Shaping a nanobody against a Dictyostelium glycine cleavage H protein

The target is the lipoyl-binding domain of putative glycine cleavage system H protein 3 from Dictyostelium discoideum. The site is a short helical stretch together with neighboring strands and loops, and the binder is a 125-residue nanobody. Nothing here has been measured, so both the structures and the outcomes are computed predictions.

Target sequence: TCTLGITKYASDQLKSIVNINLPDLNSTITRKQPFGNIESTKTVADLFSDVDGKAVLLNSDVIVDPTIVSHSPEDKGWLIKME

Starting nanobody: QVQLVETGGGLVQTGGSLRLSCKASGRDFEIINTGWFRQAPGKERDFVAKINWEFGTTTYADSVKGRFTISRDNASNMVYLLMNNLKPEDTAVYYCAATIKPEDDEDPDSKKIYWGQGTQVTVSS

Computed backbone of the complex, before any changes:
């Protein structure tokens, strides 16, 4: 099981995060293909995994409150867990 | 403190429709984002739909796009989920959630996320 998220640097580059789109639970995640995206006031950034797997857990808090990713990107702001 | 209460669940046949409602109540609160999640027996909680309170921007899970519609009524602090063309795989407890703006003198990171108790939706074959 690995946890996917964005770095603090990536979060800082996006500025105000307004929306996060994640795959459905149990979706197949294919490396080099986007599994979701983050929308900010500045841009939309695609999310990629370095490995193949399946999304086994979604961070419901982040989905309801995307600003968690801005304030705590490498702790509370995780996006999905995959296997 | 804010309380979320879901209503409108029930038993419906495949192909049928239901409308879920979520009432947010409390003292001096302001909703930022709200949405619906669901959890089938033995499964993890899954995202269904969300709506930004101020702008009305909606997001849907791929499995429900074209069938479900989220809406809100700012005046009554209500959130709705209209579920059409229901399938047995939509059977789950549906939860309403909302992010509430912190008070003036609170840390911005102290936003609170509130969850309802859930309402059962059962779709029979």
């Amino acid at each position: 099981t690995c946890t996917l998220g964005i770095t603090k640097y990536a979060s800082d580059q996006l500025k105000s995060i307004v929306n996060i789109n994640l795959p459905d639970l149990n979706s197949t995640i294919t490396r080099k293909q986007p599994f979701g995206n983050i929308e900010s006031t500045k841009t939309v950034a695609d999310l990629f995994s370095d490995v193949d797997g399946k999304a086994v857990l979604l961070n419901s808090d982040v989905i309801v409150d995307p600003t968690i990713v801005s304030h705590s990107p490498e702790d509370k702001g995780w996006l999905i867990k995959m296997e | 403190q804010v309380q979320l209460v879901e209503t409108g669940g029930g038993l419906v046949q495949t192909g049928g429709s239901l409308r879920l409602s979520c009432k947010a109540s409390g003292r001096d609160f302001e909703i930022i984002n709200t949405g619906w999640f669901r959890q089938a027996p033995g499964k993890e909680r899954d995202f269904v739909a969300k709506i930004n309170w101020e702008f009305g921007t909606t997001t849907y899970a791929d499995s429900v796009k074209g069938r479900f519609t989220i809406s809100r009524d700012n005046a009554s602090n209500m959130v709705y989920l209209l579920m059409n063309n229901l399938k047995p795989e939509d059977t789950a407890v549906y939860y309403c959630a909302a992010t509430i703006k912190p008070e003036d003198d609170e840390d911005p990171d102290s936003k609170k996320i509130y969850w309802g108790q859930g309402t059962q939706v059962t779709v029979s074959s």

Numbering runs sequentially along each chain, with no antibody scheme. The site spans target Val18 to Asn21, Asp24, Leu25 and much of Val56 to Ile68. Each round makes one or two replacements in the reference, meaning the best design so far.

Round 1 is K50M/T99I. Binder Lys50, in CDR2, hydrogen bonds to target Asn19 and the backbone of Ile20 and Ile63, and leans against Ile63. Binder Thr99, in CDR3, bonds to the target's Val64 backbone and rests on Asp65. Grafting both replacements onto the reference greatly loosens its predicted grip. No reliable pose emerges. Neither new side chain can donate those hydrogen bonds, though their separate effects are unknown.

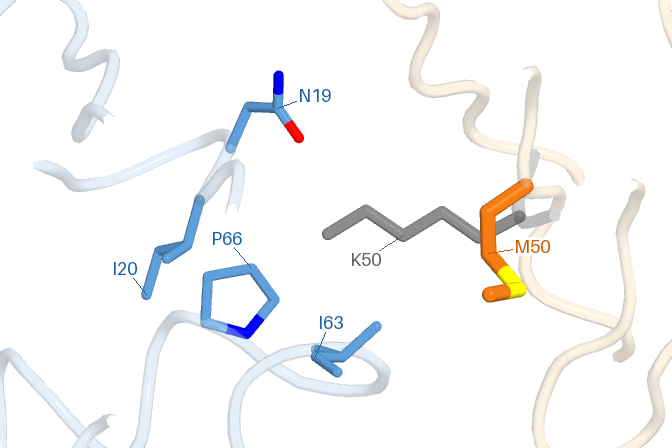
K50M near target Asn19, Ile20, Ile63 and Pro66, with the old side chain gray, the new one orange and target residues blue. Only one of the repeated predictions is pictured each time, with dashes for its possible hydrogen bonds; the text goes by what most predictions agree on, which may be fewer bonds.

Round 2 is I32G/T59N. Binder Ile32, in CDR1, has no lasting target contact, and Thr59, in CDR2, only grazes target Asn19 and Asn21. Of the two designs, the better predicted binder is the variant, which becomes the reference. Asn59 hydrogen bonds to both asparagines, Gly32 makes no steady contact, and Thr99 loses its backbone bond. An amide that both donates and accepts plausibly suits this spot, but the glycine may contribute too.

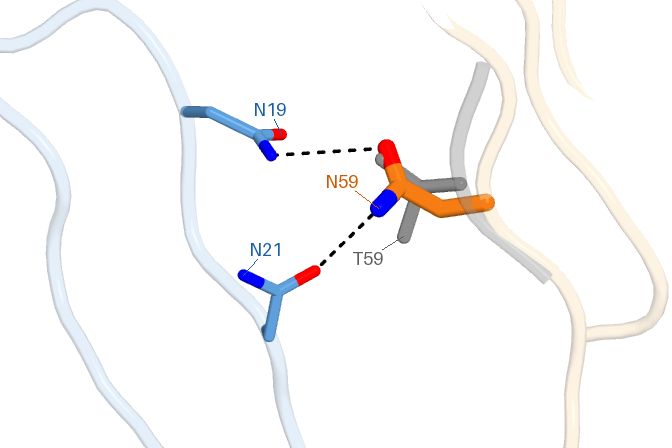
T59N beside target Asn19 and Asn21.

Round 3 tries K111Y in CDR3, where the binder's lysine forms a salt bridge with target Asp65. The replacement seems to diminish predicted affinity. Tyr111 merely brushes Asp65 and Thr67, so a charge pair has probably been given up for little in return.

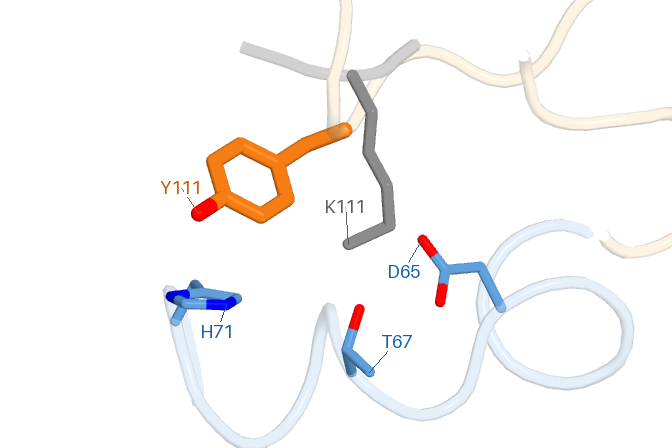
K111Y near target Asp65, Thr67 and His71, with the old binder laid onto the new pose.

Round 4 is N59I/A97I. Binder Asn59 bonds to target Asn19 and Asn21, while Ala97, in CDR3, just reaches Val64. With this pair, computed affinity falls sharply, and the complex cannot be placed with confidence. Ile59 cannot bond to the amides and Ile97 may crowd the interface, so either could be responsible.

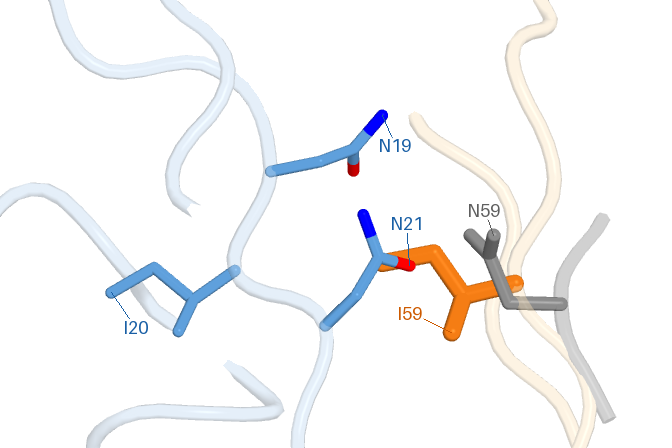
N59I beside target Asn19, Ile20 and Asn21.

Round 5 is K50N/D109G. Binder Lys50 bonds to target Asn19 and the Ile20 and Ile63 backbone, whereas Asp109, in CDR3, hardly meets His71. The pair is expected to weaken binding a great deal. Asn50 keeps the bond and packing with Ile63 but loses Asn19 and Ile20, and Gly109 remains marginal. Asparagine may be too short to span the pocket, although glycine could also unsettle the loop.

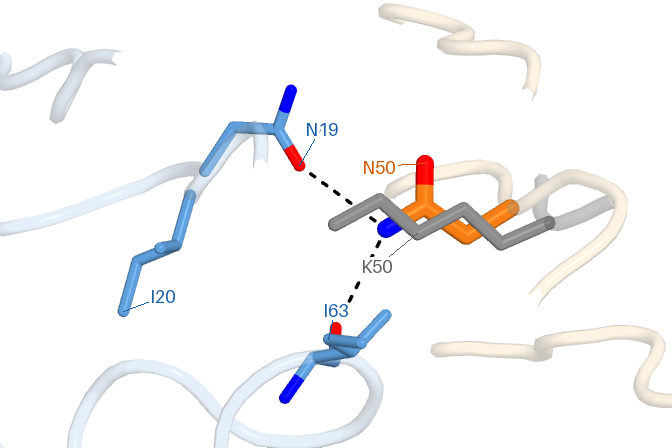
K50N among target Asn19, Ile20 and Ile63.

Round 6 tries T99L, where the binder's threonine now simply rests on target Asp65. The variant is predicted to bind better and takes over as the reference. Leu99 sits against the same aspartate, and binder Ser63 picks up a hydrogen bond to target Asp24. Leucine may fill the space more snugly, but the contacts do not fully explain the gain.

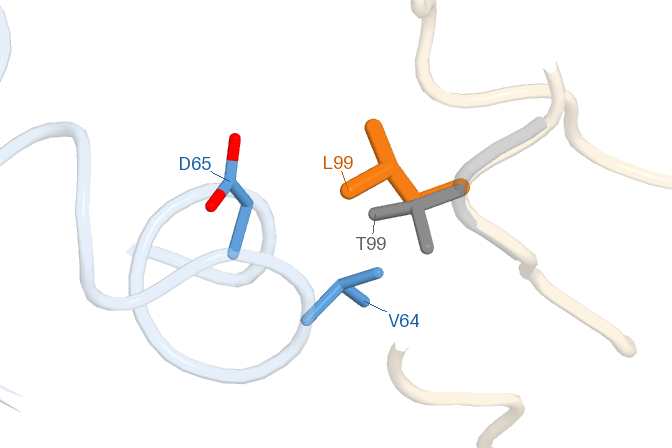
T99L next to target Val64 and Asp65.

Round 7 is K50Y/I113R. Binder Lys50 bonds to target Asn19 and the Ile63 backbone, and Ile113, in CDR3, lies against Asp61 and Val64. Putting these into the reference loosens its modelled grip severely, leaving no trustworthy pose. A rigid ring probably cannot stand in for lysine's slender chain, and arginine may sit poorly beside Val64.

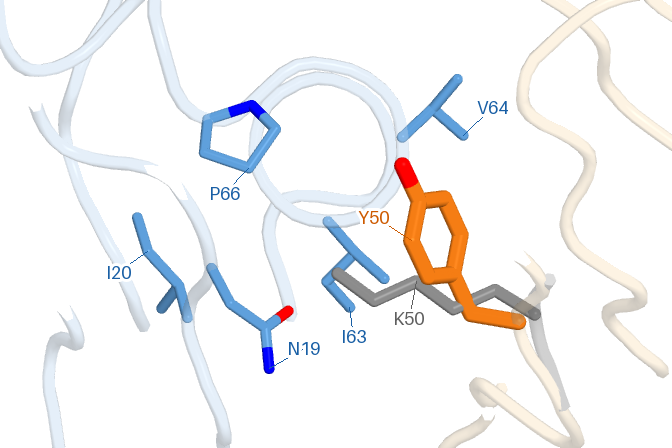
K50Y near target Asn19, Ile20, Ile63, Val64 and Pro66, with the variant laid onto the earlier pose.

Round 8 is K50F/L99R, changing the binder lysine that bonds to target Asn19 and Ile63 and the leucine that rests on Asp65. Between reference and variant, the reference is by far the better predicted binder. Again no dependable pose is found. Phenylalanine has no donor to offer the pocket, though the arginine may share the blame.

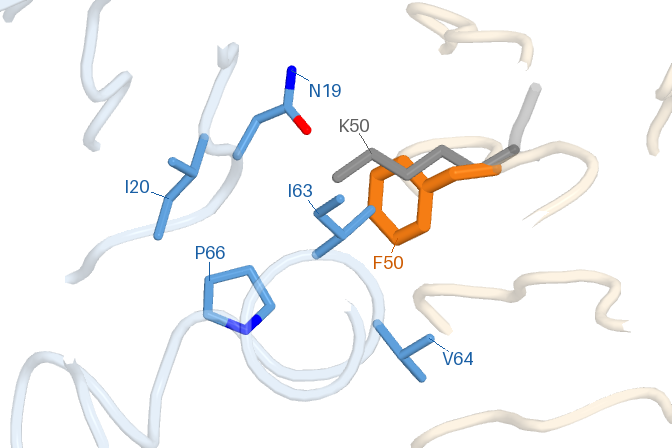
K50F near target Asn19, Ile20, Ile63, Val64 and Pro66.

Round 9 tests L99R alone, at the binder position facing target Asp65. It appears to diminish predicted affinity greatly. Yet Arg99 keeps the packing and adds a salt bridge to Asp65, which binder Ile113 now touches too. These contacts do not account for the loss. Perhaps a long, charged side chain is costly to fit here, and in any case a new salt bridge is no guarantee of a better design.

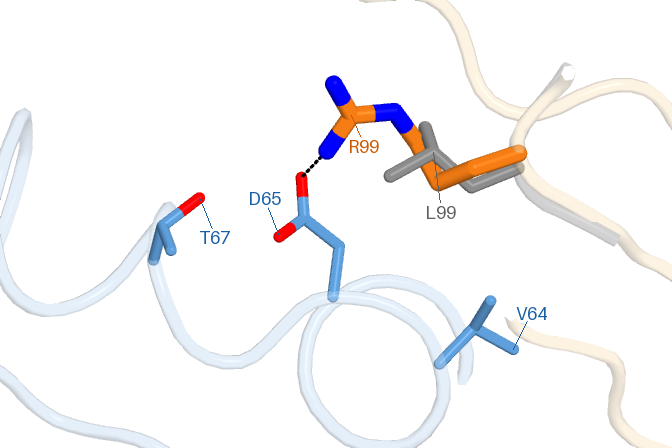
L99R beside target Val64, Asp65 and Thr67.

Round 10 is N59T/L99A. Binder Asn59 bonds to target Asn19 and Asn21, and Leu99 lies on Asp65. With these replacements, predicted affinity falls. Thr59 only skims the asparagines, while Ala99 still meets Asp65. Binder Ser63 loses its bonds to target Asp24, and Trp115 gains one to Asp61. The missing hydrogen bonds and smaller side chain could both matter.

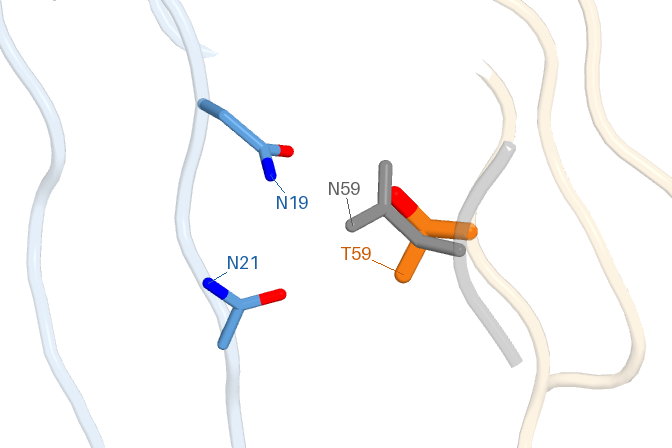
N59T beside target Asn19 and Asn21.

Round 11 is N33I/N52Q. Binder Asn33, in CDR1, bonds to the backbone of target Val64, and Asn52, in CDR2, has no stable target contact. The pair is expected to improve binding and is carried forward as the reference. Ile33 nestles against Val64 and Pro66, Ile113 extends its packing to Asp65, and Gln52 still lacks a steady partner. Covering nonpolar surface plausibly outweighs the lost bond, though the two replacements are never separated.

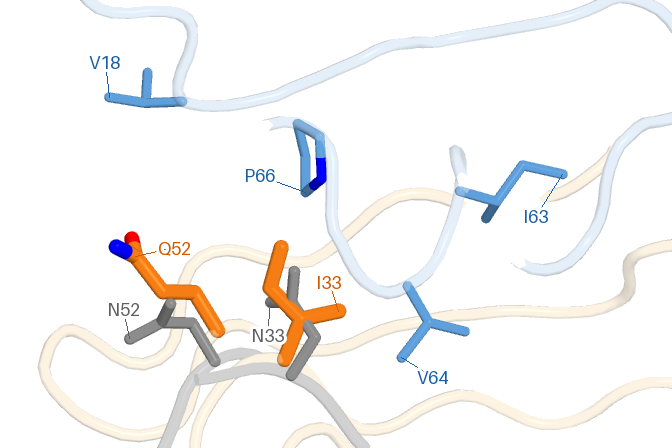
N33I and N52Q with target Val18, Ile63, Val64 and Pro66.

Round 12 is N59T/I113T. Binder Asn59 holds target Asn19 and Asn21, while Ile113 covers Asp61, Val64 and Asp65. The variant binds much worse in the prediction. Thr59 scarcely reaches the asparagines, Thr113 retains only Val64, and binder Ile33 slips off Pro66. Weakening the polar and the packed parts of the interface together likely explains the size of the drop.

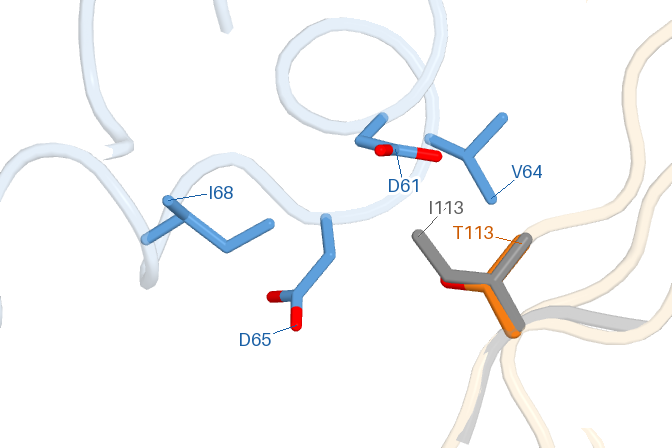
I113T near target Asp61, Val64, Asp65 and Ile68.

Round 13 is N59D/D109W. Binder Asn59 bonds to target Asn19 and Asn21, and Asp109 has no persistent contact by now. Grafting the pair onto the reference loosens its predicted grip. Asp59 keeps Asn19 but loses Asn21, and Trp109 finds no steady partner. Aspartate has asparagine's shape without its donor group, which may be the problem, although the tryptophan cannot be ruled out.

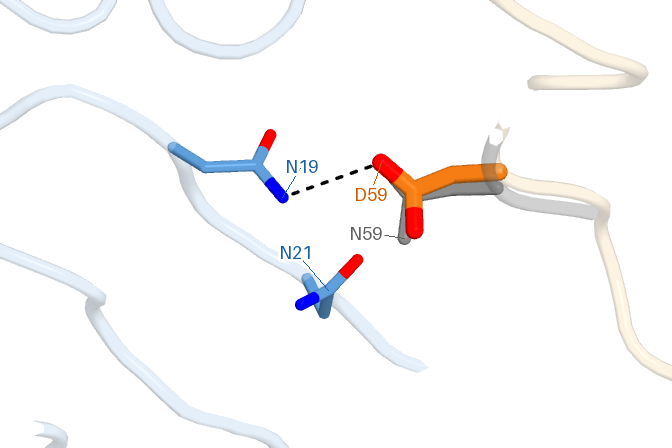
N59D beside target Asn19 and Asn21.

Round 14 is L99Y/I113L. Binder Leu99 rests on target Asp65, and Ile113 on Asp61, Val64 and Asp65. Of the two designs, the reference is the better predicted binder. Tyr99 adds contact with Val64, as does binder Ala97, and Trp115 bonds to Asp61, but Leu113 lets go of Asp65. The added contacts bring no net benefit, perhaps because the new shapes fit the helix less well.

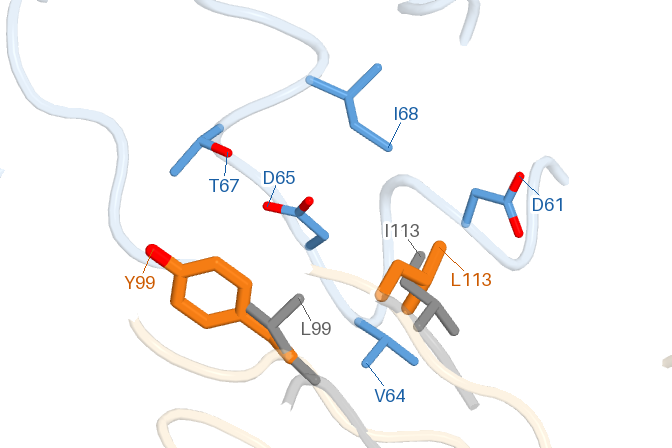
L99Y and I113L against target Asp61, Val64, Asp65, Thr67 and Ile68.

Round 15 is N59T/L99V, again changing the binder's partner for target Asn19 and Asn21 and its leucine on Asp65. The pair seems to lower computed affinity. Val99 touches both Val64 and Asp65, while Thr59 is barely in contact. The lost amide bonds are a likely cause, so this says little about valine itself.

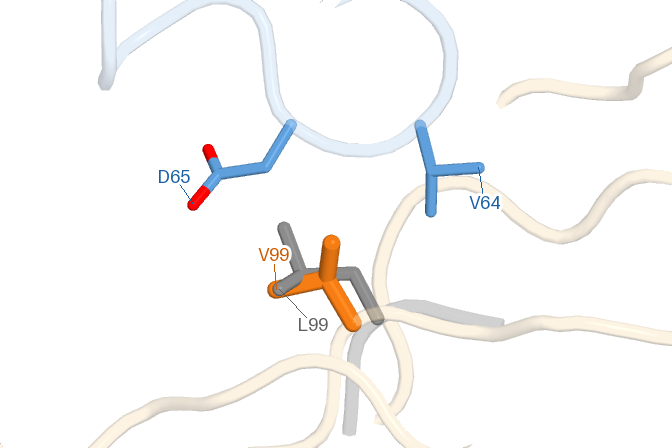
L99V next to target Val64 and Asp65.

Round 16 tests K50I alone. The binder's lysine bonds to target Asn19 and the Ile20 and Ile63 backbone, and lies along Ile63. With isoleucine, predicted affinity plunges and no credible pose remains. This isolates position 50 and suggests that it needs a long, flexible chain ending in a donor, which fits every replacement tried there.

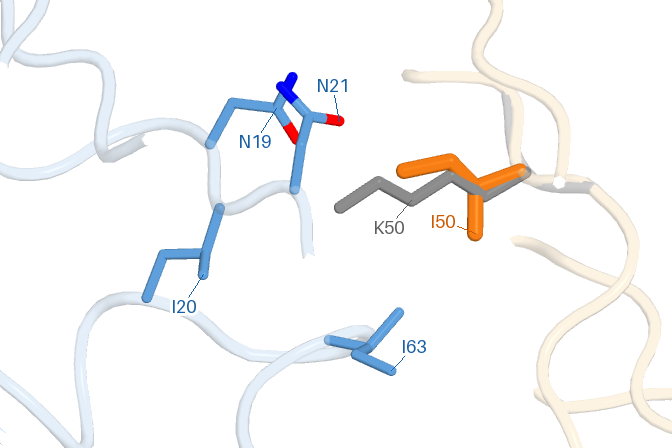
K50I near target Asn19, Ile20, Asn21 and Ile63, with the variant laid onto the earlier pose.

Round 17 is L99F/D109R. Binder Leu99 sits on target Asp65, and Asp109 makes no regular contact. The pair is expected to weaken binding substantially. Phe99 meets Val64 and Asp65, Arg109 has no steady partner, and the pose shifts. The ring may push the nanobody out of position, or the charge reversal may disturb CDR3.

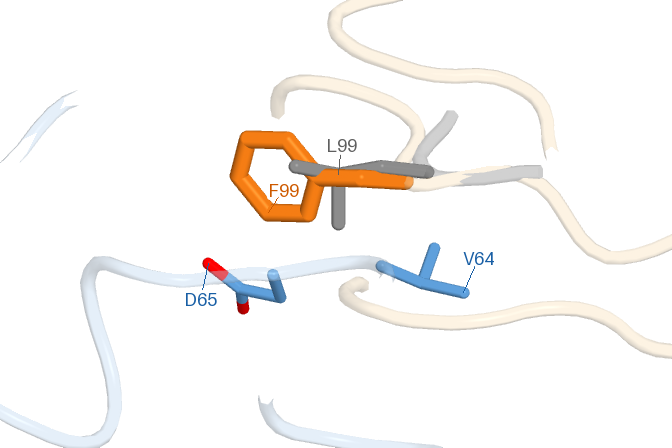
L99F next to target Val64 and Asp65.

Round 18 is L99W/I113L, changing the binder leucine on target Asp65 and the isoleucine across Asp61, Val64 and Asp65. The variant is predicted to bind far worse, with no convincing pose. Round 14 has the same I113L and a milder loss, so the extra damage points to tryptophan, probably through its bulk.

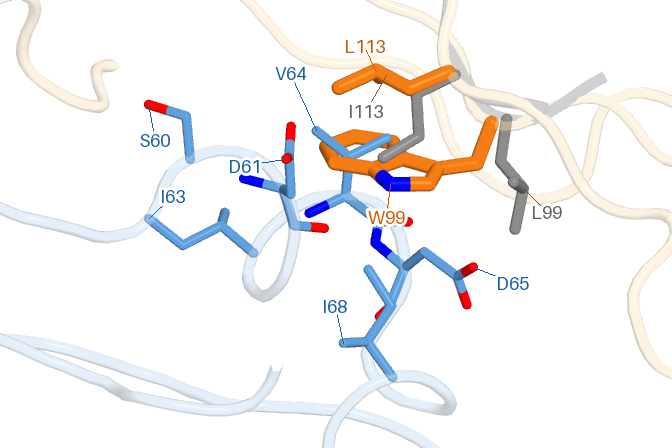
L99W and I113L near target Ser60, Asp61, Ile63, Val64, Asp65 and Ile68, with the variant laid onto the earlier pose.

The best design overall is the one from round 11, carrying I32G/N33I/N52Q/T59N/T99L. It is predicted to bind far better than the starting nanobody, with a confidently modelled interface.

Its sequence: QVQLVETGGGLVQTGGSLRLSCKASGRDFEIGITGWFRQAPGKERDFVAKIQWEFGTTNYADSVKGRFTISRDNASNMVYLLMNNLKPEDTAVYYCAALIKPEDDEDPDSKKIYWGQGTQVTVSS

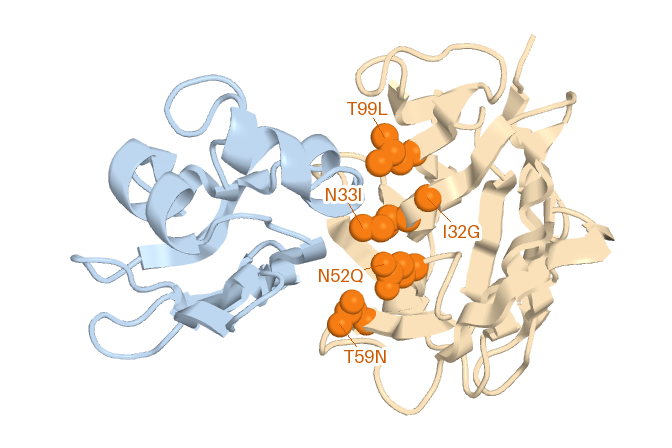
The final complex, with the target pale blue, the binder pale orange and side chains that differ from the start as orange spheres.

So what does this target want? Around its Asn19, Ile20, Asn21 and Ile63, the predictions favor hydrogen bonding with the right reach: lysine at binder position 50 and asparagine at 59. Around its Asp61, Val64, Asp65 and Pro66, they favor medium aliphatic side chains, namely Ile33, Leu99 and Ile113 on the binder, with Lys111 supplying the charge partner for Asp65. The evidence is cleanest for positions 50, 99 and 111, which are changed singly.

The binder's framework carries the rest. Phe37, Phe47 and Trp115 cover the helix around target Ser60, Ile63 and Val64, Glu44 and Asp46 meet Leu25, and Asp62 and Ser63 bond to Asp24, despite the like charges of the two aspartates. None of these is varied, so their best side chains remain open.

The predictions argue against nonpolar or short side chains at binder position 50, arginine or large rings at 99, and giving up the amide at 59 or the charge at 111. They favor a side chain that fits its pocket over one that merely touches more of the target.